# Shaping a nanobody against adenylate kinase

The target is adenylate kinase from Devosia: MADAVRVLITGNGGSGKTWLGERLSRRLAVPLVRLDDLYWEGAYGGKERDKRVVFDEVVERATEGSWVMEGVYGWLLPAALPRASEFIFLDLPVEECLDNVRRRGNQGGGSEASFAALLAWVAEYPTRSNANSRQAHQQLWDGFEGTKYVLGNRGEIDEFAGLR

The starting nanobody, numbered sequentially like the target: QVQLQESGGGLVQPGGSLRLSCAASGFTSDADEDSWVRQAPGEGREWVSSIISLFGLTYYADSVKGRFTIARDNVKNTLYLLMDSLKSDDTAVYYCAREDDERYITNTSWGQGTQVTVSS

Predicted complex (target, then binder):
Amino acid sequence: MADAVRVLITGNGGSGKTWLGERLSRRLAVPLVRLDDLYWEGAYGGKERDKRVVFDEVVERATEGSWVMEGVYGWLLPAALPRASEFIFLDLPVEECLDNVRRRGNQGGGSEASFAALLAWVAEYPTRSNANSRQAHQQLWDGFEGTKYVLGNRGEIDEFAGLR
Amino acid sequence: QVQLQESGGGLVQPGGSLRLSCAASGFTSDADEDSWVRQAPGEGREWVSSIISLFGLTYYADSVKGRFTIARDNVKNTLYLLMDSLKSDDTAVYYCAREDDERYITNTSWGQGTQVTVSS
Repeated sequence: MADAVRVLITGNGGSGKTWLGERLSRRLAVPLVRLDDLYWEGAYGGKERDKRVVFDEVVERATEGSWVMEGVYGWLLPAALPRASEFIFLDLPVEECLDNVRRRGNQGGGSEASFAALLAWVAEYPTRSNANSRQAHQQLWDGFEGTKYVLGNRGEIDEFAGLR
Repeated sequence: QVQLQESGGGLVQPGGSLRLSCAASGFTSDADEDSWVRQAPGEGREWVSSIISLFGLTYYADSVKGRFTIARDNVKNTLYLLMDSLKSDDTAVYYCAREDDERYITNTSWGQGTQVTVSS
């Protein structure tokens, strides 16, 4: 009996979640679930979906076979964590995350005001106290009892991806 | 918008207990994050504890873990902080807050605060 592969990835915007998620999804031949795709009705910074509806959708998605799931939303991670076989926290320094976001530029279809808001939000990650914070992600990671990893820089992420 | 009002503060001796309440009026969602934040005289605000009622997710600052309990009564639309084993360092004005992120802008509604004084 083969066990399902259910990898959950969290971290700040610009920490490499999508890059790692896409790579793992291809190597493991499992679907990638991007939480941003579920939360926004279009481009980021536009219209948000109802949080309860999104939470229920993630609960349902988490029960289905194998997957890689990635997102920053600490309030959504508990919808998937009971089913996750691995939990990866991409804990890059905030300045590196900001550099990564700036280097990509505004390519997600959002307005320039939304891009500026995103940069400010990424900058706040280590100091804010809500579910989408470094502290909340660390606490969820600490409490996870399955296989887990924290990756603190791009080199570690690259090595992790290479071993898979 | 939500309006928040704290109550239950007061003067207690070290080792004592208090229960703070935060009544919310207006629209609320059990997916929103409710928090307690405190501010001691001459200091910045310090996050204390948070809850997301949808799935009972609770988390605490290290300084209060094991002594404080956050809870929410969704029927009464009231947030609580049960404080046990109080220490003089817990002396502060305690605020409740409700946060949402709308379009990457964190919107926080704050109460007016209630004073807790721990003094021998």

All structures and effects on binding described here are inferred by computation, not measured.

## The CDR loops and the target's charged residues

What does L54Q do in the binder's CDR2, where Leu54 rests against the target's Arg52?

Prediction: The swap is expected to reduce affinity, so the starting design remains the reference, the best design so far. The model cannot place this variant reliably, which leaves the cause unclear.

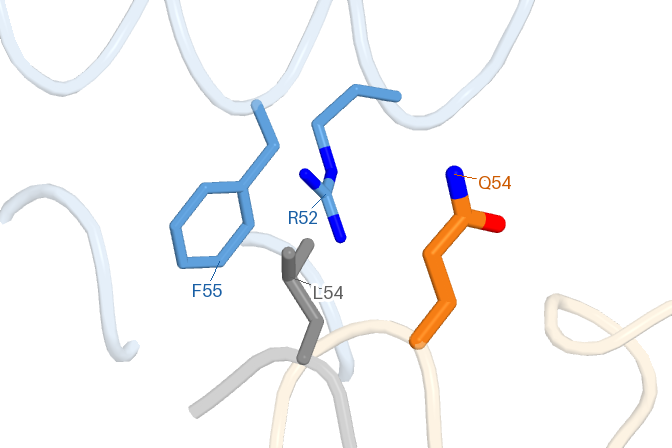
L54Q is shown with the old side chain in gray, the new one in orange, and the target's Arg52 and Phe55 in blue. The close-ups each come from a single predicted structure, whose polar contacts are dashed; the text goes by what most predictions agree on, which may be fewer bonds.

In CDR3, Glu99 grazes the target's Asn130, Asp101 hydrogen-bonds to its Trp121 and Asn132, and Glu102 lies near its like-charged Glu48. How does E99D+D101S+E102D fare?

Prediction: The variant is less likely to bind, by the model, and is set aside. No dependable pose emerges. The shorter side chains may fail to reach their partners, but no single swap can be blamed.

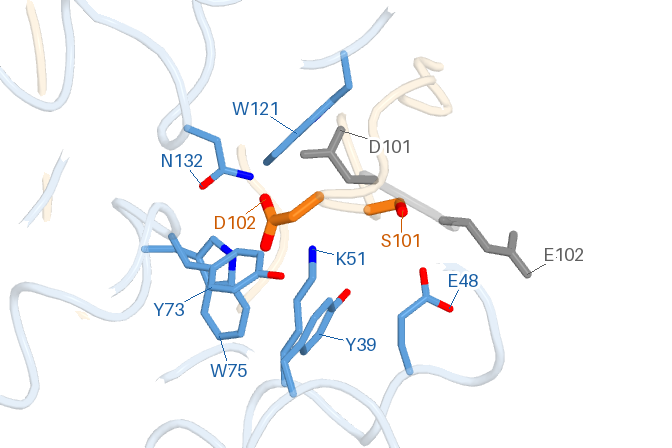
D101S+E102D is overlaid on the reference pose, near the target's Glu48, Trp121 and Asn132.

Asp32 in CDR1 has no lasting contact with the target. Does reversing its charge with D32R matter?

Prediction: D32R is predicted to destabilize the complex and is dropped. The variant's placement is uncertain, and the contacts offer no explanation.

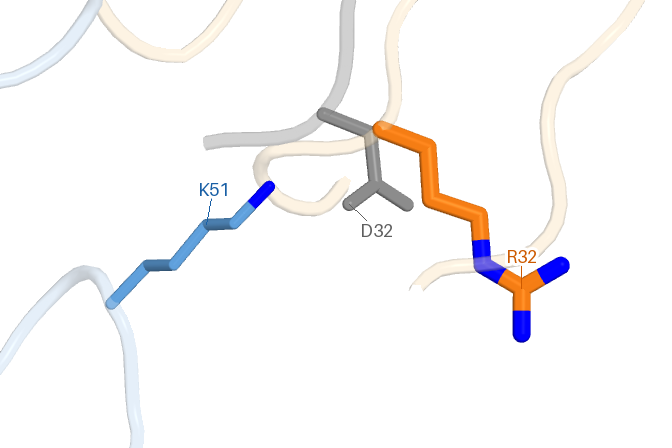
D32R appears with the target's Lys51.

Next door, the binder's Ala31 leans on the target's Lys51. What comes of enlarging it with A31V?

Prediction: Valine is expected to enhance affinity, and this variant becomes the reference. Val31 only brushes Lys51, so closer contact there is not the reason. Its branched side chain might instead restrict the loop's shape.

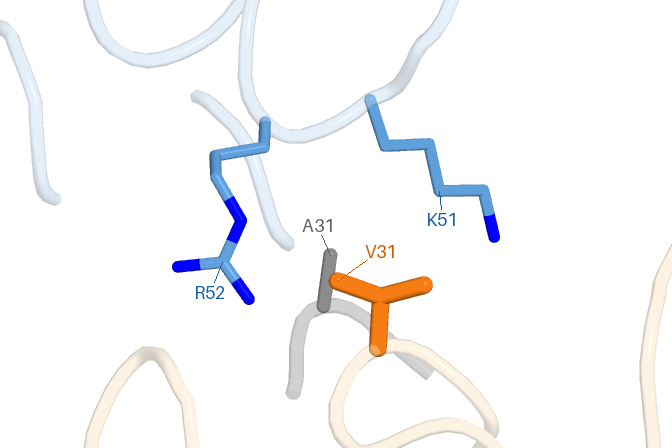
A31V sits beside the target's Lys51 and Arg52.

## CDR3 and the target loop around Gly45

The binder's Arg103 hydrogen-bonds to the backbone of the target's Gly45 and Gly46, while its own backbone bonds to the target's Glu48. What happens with R103T?

Prediction: The swap is predicted to destabilize the complex greatly, and Arg103 stays. With no trustworthy pose to inspect, one guess is that threonine, which branches right beside the backbone, fits poorly where the two main chains meet.

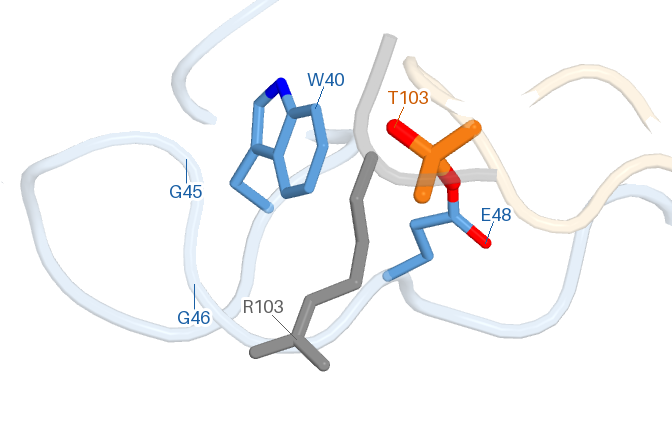
R103T is shown with the target's Trp40, Gly45, Gly46 and Glu48.

The neighboring Tyr104 nestles among the target's Trp40, Tyr44, Gly45, Ala117, Leu118 and Trp121. What if R103Y+Y104I moves the aromatic ring one position earlier?

Prediction: By the model, binding becomes far less likely, and the reference stands. No clear arrangement is found. Isoleucine is hydrophobic but lacks a flat face for this aromatic pocket, though its effect cannot be separated from that of replacing Arg103.

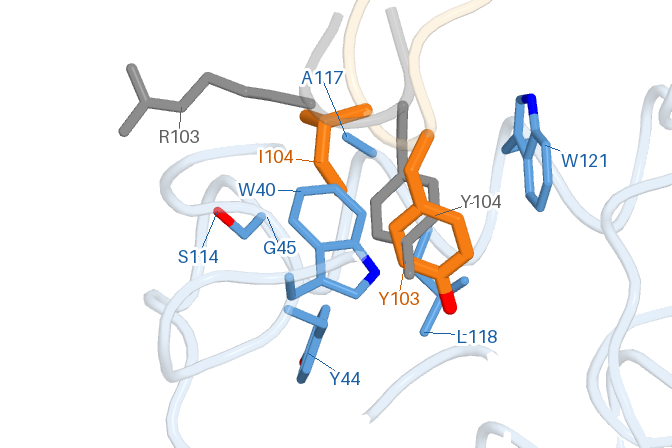
R103Y+Y104I is laid onto the reference pose, among the target's Trp40, Tyr44, Leu118 and Trp121.

Asp30 in CDR1 forms a salt bridge with the target's Arg52. How does D30S+R103F do, changing both this acid and the arginine at the target's glycines?

Prediction: The pair is expected to reduce affinity sharply and is discarded. The structure is uncertain, but serine cannot form a salt bridge and phenylalanine's side chain cannot donate hydrogen bonds, so either swap could contribute.

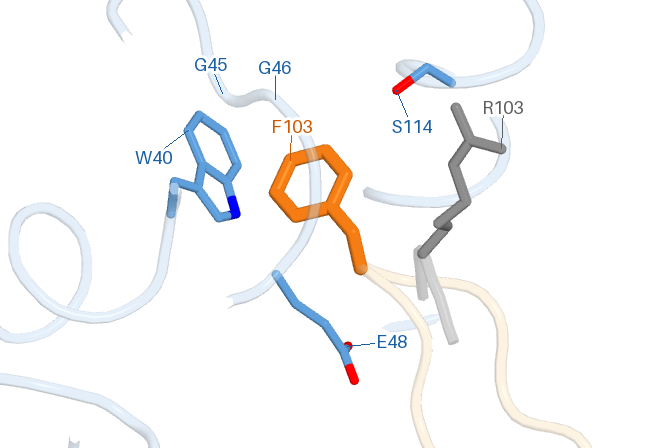
R103F is drawn near the target's Trp40, Gly45, Gly46 and Glu48.

Tryptophan offers both a ring and a hydrogen-bond donor. What does R103W alone do where the binder's Arg103 meets those glycines?

Prediction: This variant is much less likely to bind, by the model, and is not kept. It too lacks a reliable pose. A donor alone seems insufficient, perhaps because a rigid, bulky ring cannot adapt to the target loop as arginine can.

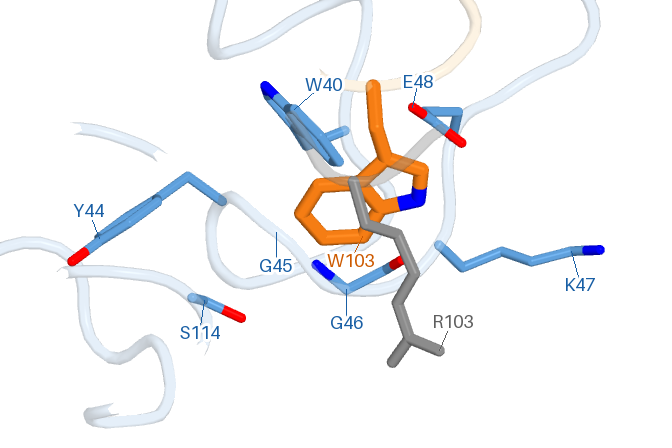
R103W is superimposed on the reference pose, by the target's Trp40 and its loop from Tyr44 to Glu48.

## Around the target's Arg52 and Asn130

The binder's Leu54 lies against the target's Arg52, and its Glu102 only skims the target's Glu48. What follows when L54R+E102R makes both positive?

Prediction: Together the swaps are predicted to stabilize the complex greatly, and both enter the reference. Arg54 forms a salt bridge with the target's Asp56 despite the nearby positive Arg52, which gains a hydrogen bond from the binder's Ser29. Arg102 makes little contact with Glu48 but now carries the opposite charge. Better charge matching is a plausible reason, though neither swap is tested alone.

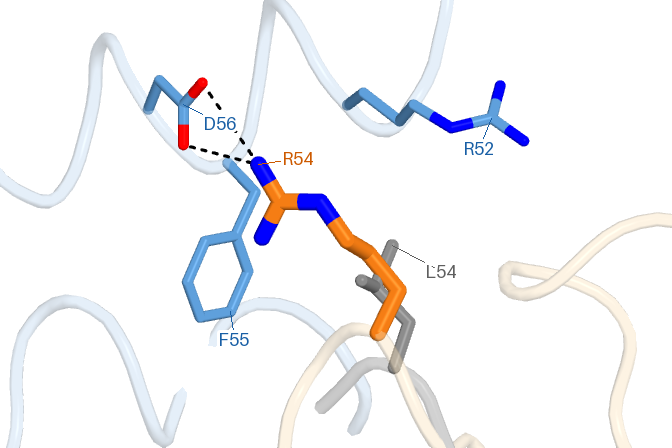
L54R is shown with the target's Arg52, Phe55 and Asp56.

Ser50 in CDR2 lightly touches the target's Ser129, while Asp101 in CDR3 hydrogen-bonds to the target's Trp121, Asn130 and Asn132. What is the effect of S50H+D101N?

Prediction: The combination is expected to reduce affinity and is left behind. His50 settles against Asn130, but Asn101 trades the aspartate's bonds for a backbone bond to the target's Lys51. The binder also loses its Arg54 salt bridge and the bonds from its Tyr59 to the Ser129 and Asn130 backbone, suggesting that the wider interface shifts.

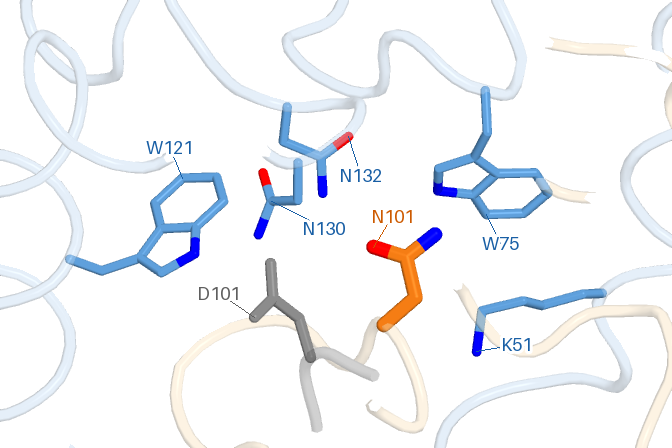
D101N appears among the target's Lys51, Trp121, Asn130 and Asn132.

Asp100 in CDR3 has no regular partner on the target. What does D100R bring?

Prediction: The model makes binding less likely, so Asp100 remains. Arg100 finds no partner either. Although some CDR2 packing is gained, the binder's Asp101 loses its bond to the target's Trp121, and Tyr104 leaves the target's Trp40 and Tyr44. Position 100 may help set the loop's shape.

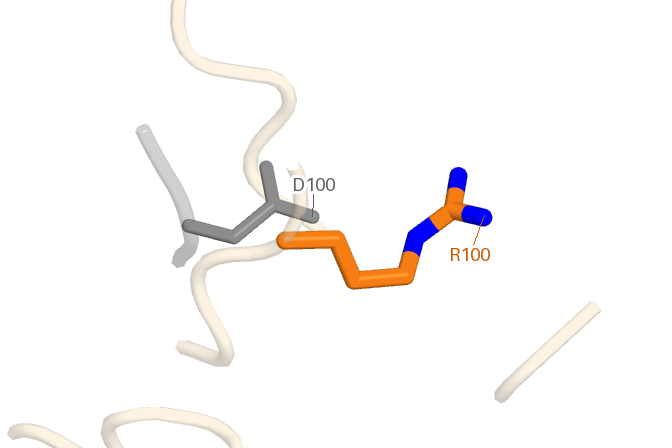
D100R is shown with no target residue close enough to draw.

The binder's Ser29 hydrogen-bonds to the target's Arg52, its Asp34 makes no steady contact, and its Arg103 lies along the target's Trp40 and glycine loop. Where does S29D+D34M+R103N lead?

Prediction: These swaps are expected to enhance affinity, and all are carried forward. Asp29 turns the hydrogen bond into a salt bridge, while Met34 still has no steady partner. Asn103 gives up the bond to the target's Gly46 but retains the contacts with its Trp40, Gly45 and Glu48. The new charge pair may help while asparagine preserves the loop's fit, but the credit belongs to the set.

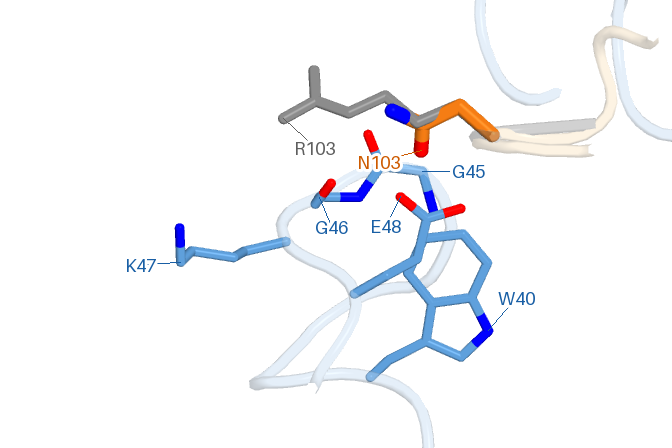
R103N lies beside the target's Trp40, Gly45, Gly46 and Glu48.

## The target's Trp121 and the surrounding loops

Tyr59 in CDR2 hydrogen-bonds to the target's backbone from Ser129 to Ala131 and reaches its Ala136 and Gln139, while Tyr104 in CDR3 occupies the aromatic pocket. How does Y59H+Y104N compare?

Prediction: The variant is predicted to destabilize the complex severely and is rejected. His59 keeps only the Ser129 bond and the Ala136 contact. Asn104 bonds to the target's Tyr44 and touches its Trp121 but abandons the rest of the pocket, and the binder's Asp101 lets go of Trp121 and Asn130. The smaller side chains probably cannot span these surfaces.

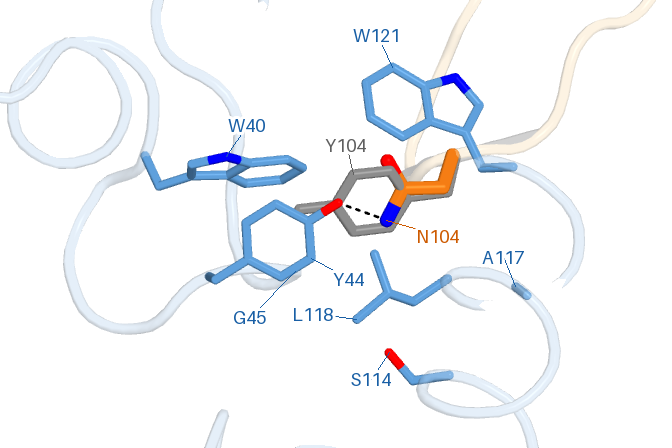
Y104N is drawn among the target's Trp40, Tyr44, Ala117, Leu118 and Trp121.

The binder's Phe55 presses on the target's Lys51, Phe55 and Trp75. In CDR3, Asp101 bonds to the target's Trp121, Asn130 and Asn132, and Thr106 just reaches Asn130. What about F55V+D101Y+T106Y?

Prediction: This set is expected to reduce affinity, leaving the reference unchanged. Tyr106 takes over the aspartate's hydrogen-bond partners, and Tyr101 rests on the target's Tyr39 and Trp121. Val55 touches the target's Phe55 and Pro78 but no longer Lys51 or Trp75, and the binder's Tyr59 loses its Ser129 bond. The new contacts apparently do not repay the losses.

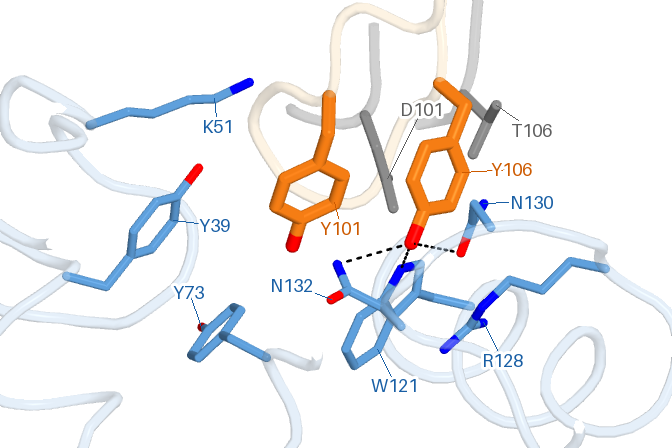
D101Y+T106Y is shown with the target's Tyr39, Trp121, Arg128, Asn130 and Asn132.

The binder's Ser50 grazes the target loop from Ser129 to Asn132, and its Tyr59 and Asp101 both hydrogen-bond to that loop. What results from S50L+Y59S+D101R?

Prediction: Binding is far less likely, by the model, and none of the swaps is adopted. Leu50 contacts the target's Asn130, Ser59 bonds to its Gln139, and Arg101 lies against its Trp121. Positions 59 and 101 no longer bond to the loop, which may explain the size of the drop.

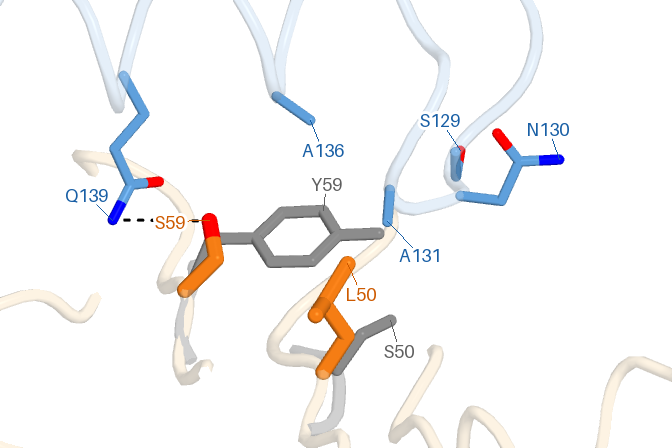
S50L+Y59S appears with the target's Ser129, Asn130, Ala131, Ala136 and Gln139.

The binder's Glu33 bonds to the backbone of the target's Ala131, its Arg54 pairs with the target's Asp56, and its Asn103 meets the target's Trp40, Gly45 and Glu48. How does E33N+R54Y+N103Y turn out?

Prediction: The swaps are predicted to destabilize the complex greatly and are not retained. Asn33 bonds to the target's Ser129 backbone instead, Tyr54 touches the target's Arg52 but cannot form the salt bridge, and Tyr103 has no lasting contact. The binder's Asp101 also parts from the target's Trp121. Any of these losses could contribute.

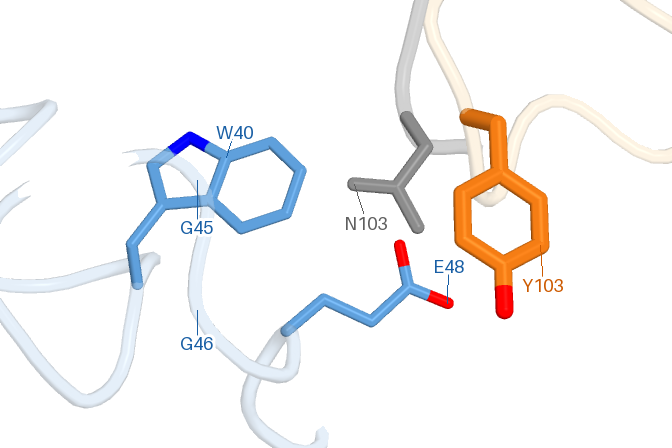
N103Y is shown with the target's Trp40, Gly45, Gly46 and Glu48.

## The whole interface

The best design carries S29D+A31V+D34M+L54R+E102R+R103N and, by the model, is far more likely to bind than the start, with a confidently predicted interface.

Its sequence: QVQLQESGGGLVQPGGSLRLSCAASGFTDDVDEMSWVRQAPGEGREWVSSIISRFGLTYYADSVKGRFTIARDNVKNTLYLLMDSLKSDDTAVYYCAREDDRNYITNTSWGQGTQVTVSS

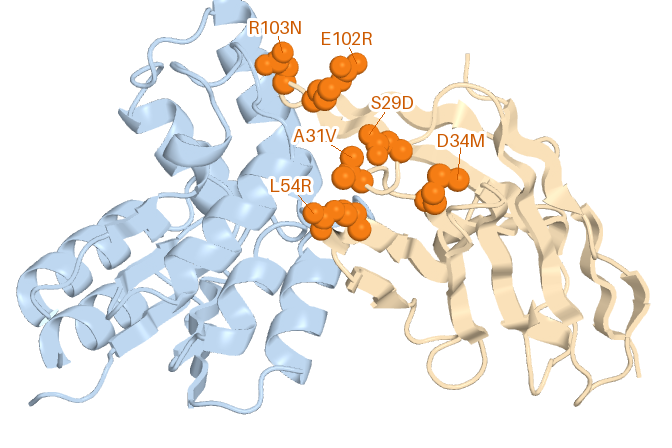
The final complex shows the target in pale blue and the binder in pale orange, with side chains that differ from the start as orange spheres.

The predictions favor a binder that keeps its aromatic contacts: Tyr104 in the pocket around the target's Trp40 and Trp121, Tyr59 along the target's Ser129 loop, and Phe55 against the target's Trp75. They also favor a short acid at binder position 101, accepting hydrogen bonds from the target's Trp121, Asn130 and Asn132, with the binder's Glu33 holding the same loop. These positions change only in combinations, so their separate weights are uncertain.

Charges are best matched locally. The favored design sets Asp29 and Asp30 against the target's Arg52, Arg54 against its Asp56, and Arg102 beside its Glu48. Valine is preferred to alanine at binder position 31, and position 103 accommodates arginine or asparagine.

The predictions argue against threonine or aromatic rings at binder position 103, glutamine at 54, and arginine at 32 or 100, even though those last two positions make no steady contact with the target.